# Side-chain swaps in a nanobody directed at deoxyribose-phosphate aldolase

Target, bacterial deoxyribose-phosphate aldolase (possibly a single domain): MKGPKKAIELTWEEQARYIDQSVLKPEFSDEEIIKYIQEGVDFKCKTVCINPSSLDIAVKMTEGTETGICVVCDFPFGKSSTVSKVAQGELICKSGKVDELDVVSNYGWIRSKKWL

Starting nanobody, numbered sequentially rather than by an antibody scheme: EVQLLESGGGLVQPGGSLRLSCAASGRTDGIYQMGWFRQAPGKGREFVATIITVVDRTYYGDSVKGRFTISRDNSKNTAYLQMNSLRAEDTAVYYCAAARIPYAGGRKPEDYDYWGQGTQVTVSS

Predicted structure:
Amino acid sequence: MKGPKKAIELTWEEQARYIDQSVLKPEFSDEEIIKYIQEGVDFKCKTVCINPSSLDIAVKMTEGTETGICVVCDFPFGKSSTVSKVAQGELICKSGKVDELDVVSNYGWIRSKKWL
Amino acid sequence: EVQLLESGGGLVQPGGSLRLSCAASGRTDGIYQMGWFRQAPGKGREFVATIITVVDRTYYGDSVKGRFTISRDNSKNTAYLQMNSLRAEDTAVYYCAAARIPYAGGRKPEDYDYWGQGTQVTVSS
């Protein structure tokens, strides 16, 4: 498909193909998770972006659709040890159904110029 | 611990209408999809219609699209199937089904956790 020159020149549906639908707020109920995943699927977003605990719902609701699944790792603070981040990421990807893994960086280490 | 009870089945002439109801009782919180399947003698269960209850997103089987409408009443934990322009081939036992985690489309019997006992619909001259 042709890529856009500018986001402002795209229809809403065309813009949705370049964005992720975020379903990440810690206070979301199952109803809110279902609502926002369905919204992402309806707009044909590139992915629905979820916490690991929502993966089963996301897999079922996106099956056979154009929308993929992004799962966050170490969200939101990025402060877990490297071993813990790696273990979490491995468990998230174990299903084989995850299209994107979004690992939150340790912002304090970046400011301190530490490498992960 | 969720019971589904269908009602509204019966005998109807071709071209007629029926409205099926499915009342859910028991621990109905956390039911997010309700659907209808039908089974004619000697056949497997055929997908008819489903609704994702949080957002009222509906899907229909090809053979009923345009003739049947699924809806729900949140306050009564009830799903409805309005069947219009009925044909002889719509003759079947109609089953209500419910699921805690919705599937896109929800077209397969294995997508559902709970089932009703069925109600007979007969379309005959």

Every structure and binding outcome described here was predicted by computation, and none was measured.

1. The first candidate carried Arg57Leu in the binder's CDR2, where the arginine formed a salt bridge with Asp42 on a target helix. Against the target, the swap made for a far worse predicted binder, and the starting design remained the baseline. No reliable complex could be modelled. Leucine is shorter and uncharged, so it cannot pair with a carboxylate, and loss of that pairing was the likely cause.

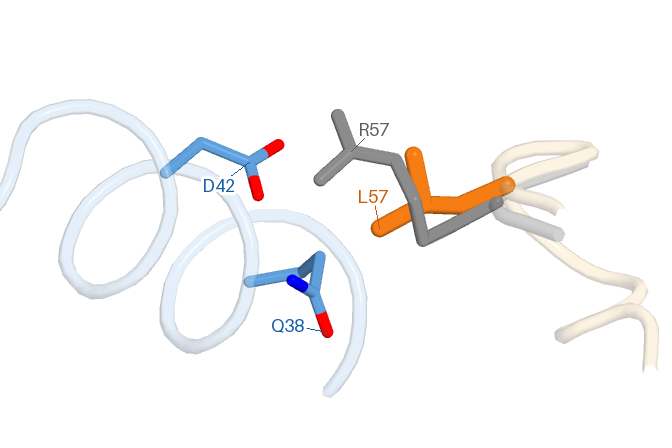
Arg57Leu beside target Gln38 and Asp42, with the old side chain in gray, the new one in orange and target residues in blue. Dashes in these pictures mark polar contacts in a single prediction; a bond that most other predictions lack is treated as absent in the text.

2. Tyr32Ile replaced a CDR1 ring that rested against Asp30, Glu31 and Ile34 of the target. Predicted affinity fell far below that of the baseline, and the swap was dropped. The position of the binder became uncertain. Isoleucine remains hydrophobic, but it is short and branched, and it probably could not cover the stretch of helix spanned by the flat tyrosine ring.

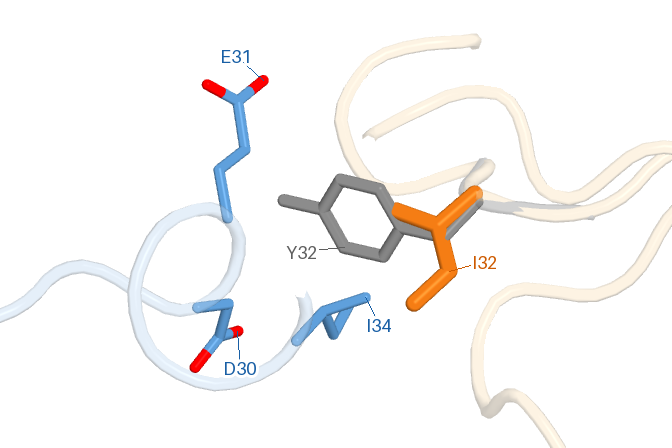
Tyr32Ile, overlaid on the baseline pose, with target Asp30, Glu31 and Ile34.

3. Tyr59Trp/Tyr103Ser changed a CDR2 residue that only grazed target Gln38 and a CDR3 residue that lay against target Lys60. Under this pair of swaps, modelled binding was better, and the candidate became the baseline. Trp59 still only grazed Gln38, and Ser103 kept the contact with Lys60. The backbones of binder Ile101 and Asp111 gained hydrogen bonds to Lys60, while binder Ala104 lost its backbone-to-backbone bond with that residue. CDR3 may have settled more favorably around the lysine, but neither swap was tested alone, so neither could be credited.

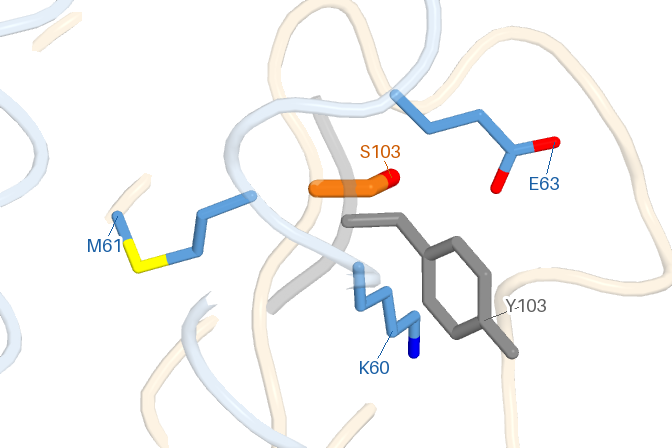
The Tyr103Ser swap near target Lys60, Met61 and Glu63.

4. Ile101Trp enlarged a CDR3 side chain that contacted target Asp56, Ile57 and Lys60, at a position whose backbone also hydrogen-bonded to Lys60. The computed outcome for binding was a decline, and Ile101 was kept. The tryptophan held on to Ile57, Lys60 and the backbone bond, and reached target Asp30 and Ile34 in place of Asp56. Elsewhere, binder Ser103 and Asp111 lost their interactions with Lys60. The bulky indole appeared to gain its own contacts at the expense of the fit of the surrounding loop.

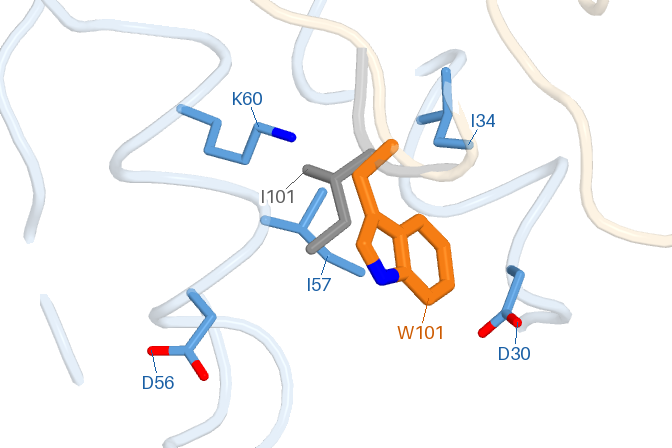
Ile101Trp among target Asp30, Ile34, Asp56, Ile57 and Lys60.

5. Arg57Tyr put an aromatic residue at the CDR2 position that paired with target Asp42. The predictions indicated that this swap would severely compromise binding, and it was discarded. The candidate had no dependable placement on the target. Tyrosine is long and can donate a hydrogen bond, but like leucine it has no positive charge. Together, the two results suggested that the site needed a cation more than bulk or polarity.

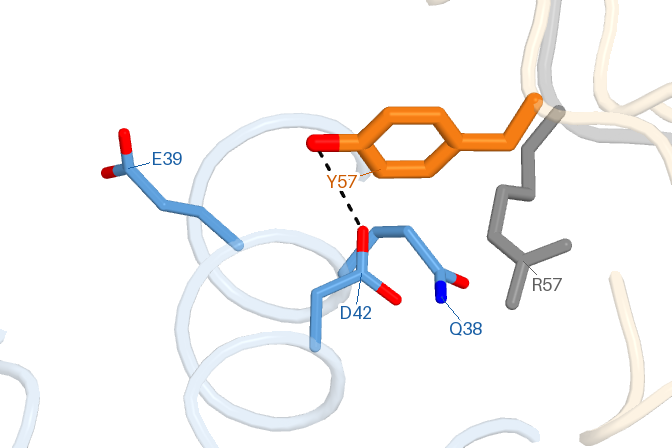
Arg57Tyr with target Gln38, Glu39 and Asp42.

6. Asp111His altered a CDR3 residue that hydrogen-bonded to target Lys60 through its backbone. Following the swap, predicted binding was essentially unaltered, and the baseline stood. His111 made the same bond. Because a main-chain interaction does not require a particular side chain, the acidic group was probably contributing little, even with a lysine nearby.

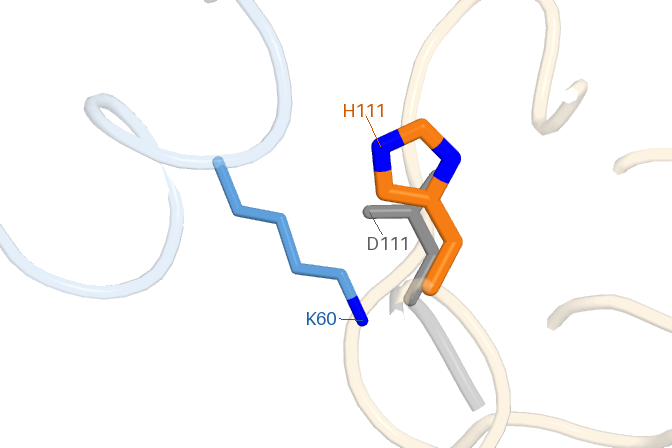
Asp111His next to target Lys60.

7. Tyr32Phe/Ile52Glu removed the hydroxyl from the CDR1 ring lying on target Asp30, Glu31 and Ile34, and added a charge at a CDR2 position that lightly brushed target Ile34 and Gln38. The pair made for a much weaker binder in the predictions and was not carried forward. No trustworthy pose emerged. A carboxylate may have been poorly accommodated beside hydrophobic Ile34 on an acid-rich helix, or the tyrosine hydroxyl may have mattered. The candidate could not distinguish these explanations.

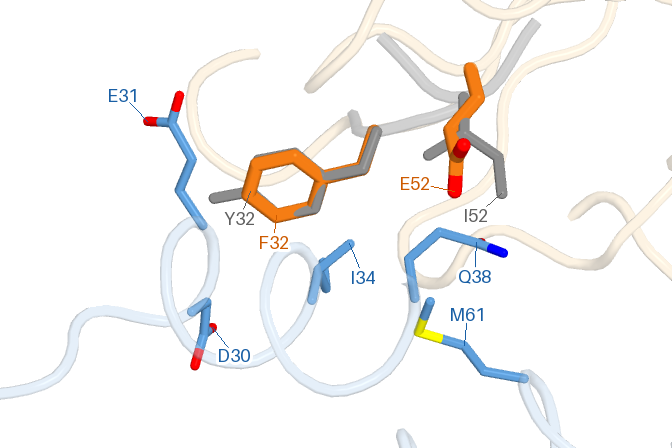
Tyr32Phe/Ile52Glu with target Asp30, Glu31, Ile34, Gln38 and Met61.

8. Ile101Met/Pro102Tyr changed adjacent CDR3 residues. The isoleucine sat against target Asp56, Ile57 and Lys60, and the proline against target Ile34 and Met61. Expected affinity was greatly diminished relative to the baseline, which was retained. The complex could not be modelled with confidence. Proline both restrains a loop and offers a compact nonpolar surface, so a large tyrosine could have disturbed the loop's shape as well as its fit. The more flexible methionine could also have contributed.

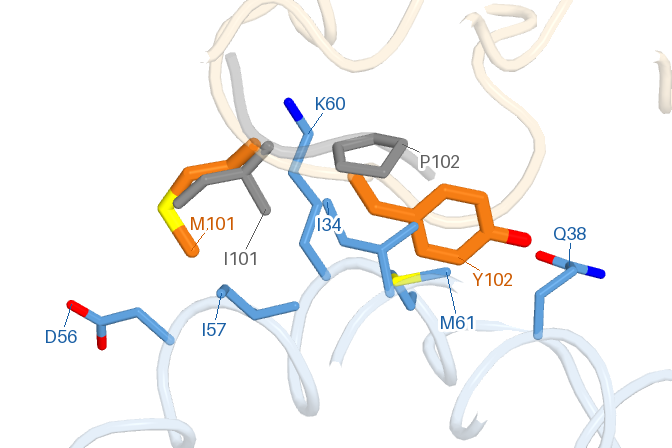
Ile101Met/Pro102Tyr, overlaid on the baseline pose, with target Ile34, Asp56, Ile57, Lys60 and Met61.

9. Ile101Gly/Ser103Arg removed the CDR3 side chain that met target Asp56, Ile57 and Lys60, and replaced the serine touching Lys60 with a long basic residue. Under these swaps, modelled binding was far worse, and both were abandoned. No well-defined pose was obtained. Glycine gives up hydrophobic contact and loosens the backbone, while arginine would bring a like charge close to the target lysine. Either effect, or both, could have accounted for the loss.

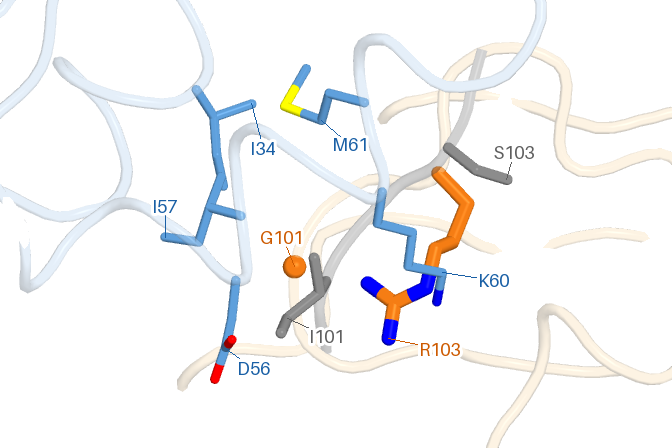
Ile101Gly/Ser103Arg, overlaid on the baseline pose, with target Asp56, Ile57, Lys60 and Met61.

10. Val54Trp was made in CDR2, where the valine nestled against target Glu31 and Ile34. The predicted result was a steep decline in binding, so the valine stayed. The binder could no longer be placed reliably. A small side chain already in contact with a helix leaves little room for growth, and the indole was probably too large for the space.

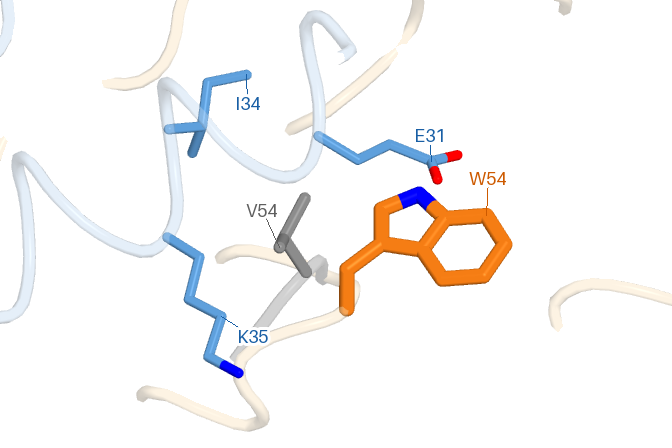
Val54Trp with target Glu31, Ile34 and Lys35.

11. Arg57Lys exchanged one basic residue for another at the CDR2 salt bridge to target Asp42. The modelling indicated that binding would be improved, and this candidate became the baseline. Lys57 preserved the salt bridge and also lay against target Gln38. In CDR3, Ala104 regained its backbone bond with target Lys60 and its contact with Met61, while Ile101 lost its hydrogen bond to Lys60. Unlike leucine and tyrosine, lysine kept the positive charge, and its shorter, slimmer side chain may have let the binder seat more comfortably.

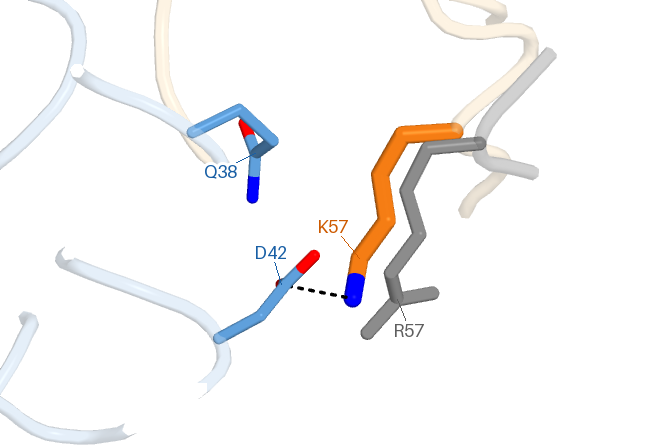
Arg57Lys with target Gln38 and Asp42.

12. Lys108Arg changed the CDR3 residue that formed a salt bridge with Glu63 in a target loop. Following this swap, computed binding was about the same, and Lys108 was kept. The arginine formed the equivalent salt bridge and added no new contact. This site apparently did not discriminate between the two cations, in contrast to binder position 57.

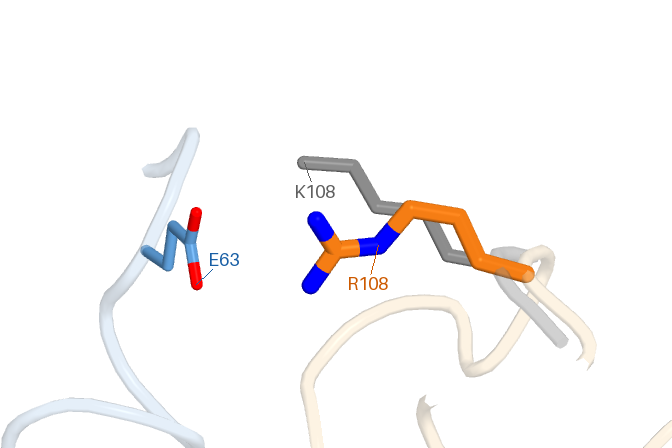
Lys108Arg opposite target Glu63.

13. Pro102Met/Ser103Val replaced the CDR3 proline that touched target Ile34 and Met61, along with the serine beside target Lys60. The result was a far poorer predicted binder, and the baseline was unchanged. The candidate yielded no credible pose. Methionine is nonpolar but lacks the backbone constraint of proline, and a branched valine could have strained the loop further. Both candidates lacking Pro102 fared badly, which suggested a structural role for it, although each also carried a second swap.

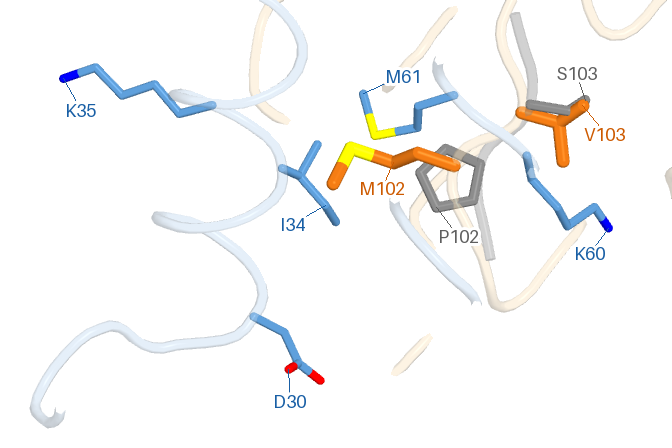
Pro102Met/Ser103Val, overlaid on the baseline pose, with target Ile34, Lys60 and Met61.

14. Ile52Tyr/Ser103Tyr enlarged a CDR2 residue in marginal contact with target Ile34, Gln38 and Met61, and restored the original CDR3 tyrosine at the position touching target Lys60. Predicted affinity stayed near that of the baseline, and the pair was not adopted. Tyr52 made firmer contact with Met61, and Tyr103 lay against Lys60. However, binder Ile101 lost contact with target Asp56, and binder Lys108 lost its salt bridge to Glu63. Gains and losses may have cancelled. In this setting, at least, position 103 did not have to be small.

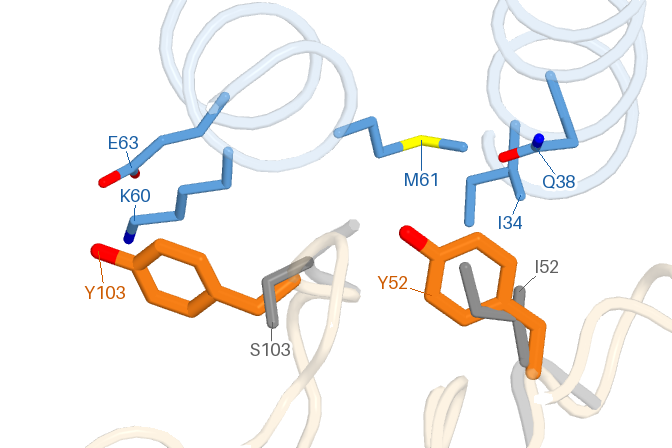
Ile52Tyr/Ser103Tyr with target Ile34, Gln38, Lys60, Met61 and Glu63.

15. Ala104His was made in CDR3, where the alanine shared a backbone-to-backbone hydrogen bond with target Lys60 and touched Met61. Under this swap, binding was predicted to be better, and the candidate became the baseline. His104 kept both interactions and extended to Thr65 in the target loop. The larger side chain probably covered surface that a methyl group could not reach. The improvement came despite loss of the salt bridge between binder Lys108 and target Glu63, suggesting that this bridge was not essential.

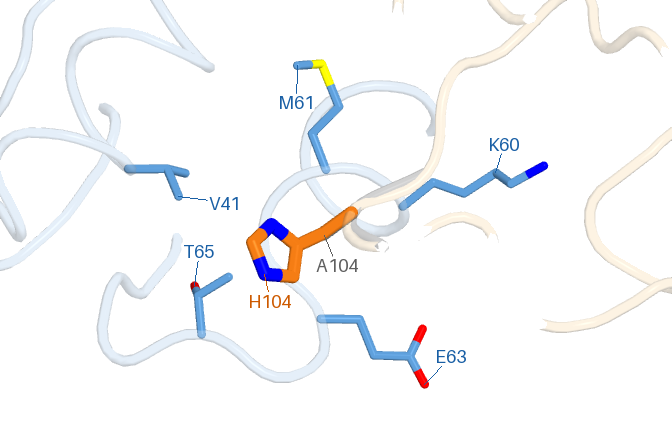
Ala104His with target Lys60, Met61, Glu63 and Thr65.

16. His104Asn replaced the CDR3 histidine that contacted target Met61 and Thr65 and bonded through its backbone to Lys60. The modelled outcome was no appreciable change in binding, and His104 remained. Asparagine preserved those interactions and added a hydrogen bond to the backbone of target Glu63. The salt bridge from binder Lys108 to Glu63 returned, while binder Lys57 lost contact with target Gln38. The extra polar interactions brought no net benefit, so reaching Thr65, which both residues did, may have been what counted.

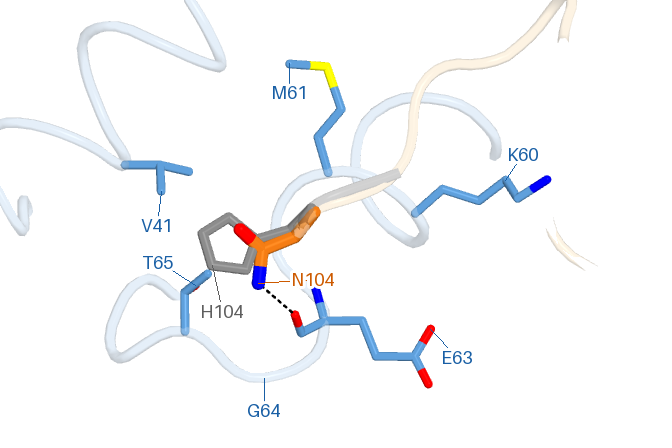
His104Asn with target Lys60, Met61, Glu63, Gly64 and Thr65.

The best design overall was candidate 15, which combined Arg57Lys/Tyr59Trp/Tyr103Ser/Ala104His. It was predicted to bind far better than the starting nanobody, although its interface was modelled with only moderate confidence.

Final sequence: EVQLLESGGGLVQPGGSLRLSCAASGRTDGIYQMGWFRQAPGKGREFVATIITVVDKTWYGDSVKGRFTISRDNSKNTAYLQMNSLRAEDTAVYYCAAARIPSHGGRKPEDYDYWGQGTQVTVSS

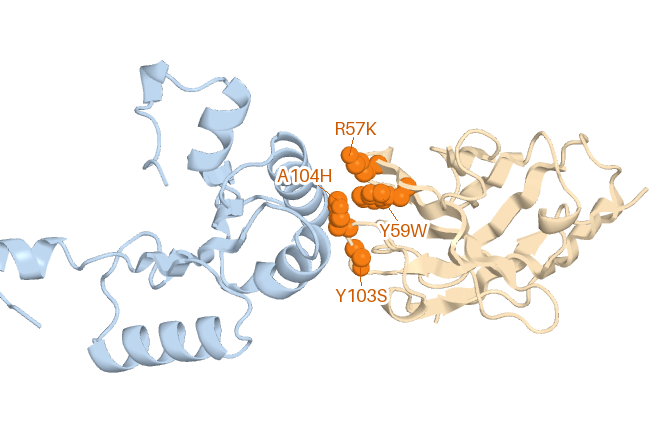
The final complex, with the target in pale blue, the binder in pale orange and the side chains that differ from the start as orange spheres.

Along the target helix running from Asp30 to Asp42, the predictions favored a positive charge at binder position 57, opposite Asp42, with lysine preferred to arginine and both far ahead of leucine or tyrosine. They also favored tyrosine at binder position 32, over target Asp30, Glu31 and Ile34, and a compact valine at position 54. Binder Val55 contacted target Lys35 and Gln38 but was never varied.

Around target Ile57, Lys60 and Met61, the predictions favored a CDR3 with a medium-sized hydrophobic residue such as isoleucine at 101, probably proline at 102, and backbone hydrogen bonds to Lys60. At binder position 104, a moderately sized polar residue that reached target Thr65, either histidine or asparagine, was preferred. Positions 108 and 111 tolerated the swaps tried, and serine and tyrosine were both workable at 103, while the separate value of Trp59 remained unknown. The changes the predictions argued against were removing the charge at 57, replacing the ring at 32 with isoleucine and introducing tryptophan at 54 or 101. On the weaker evidence of paired swaps, they also disfavored replacing Pro102 or placing an acid at 52.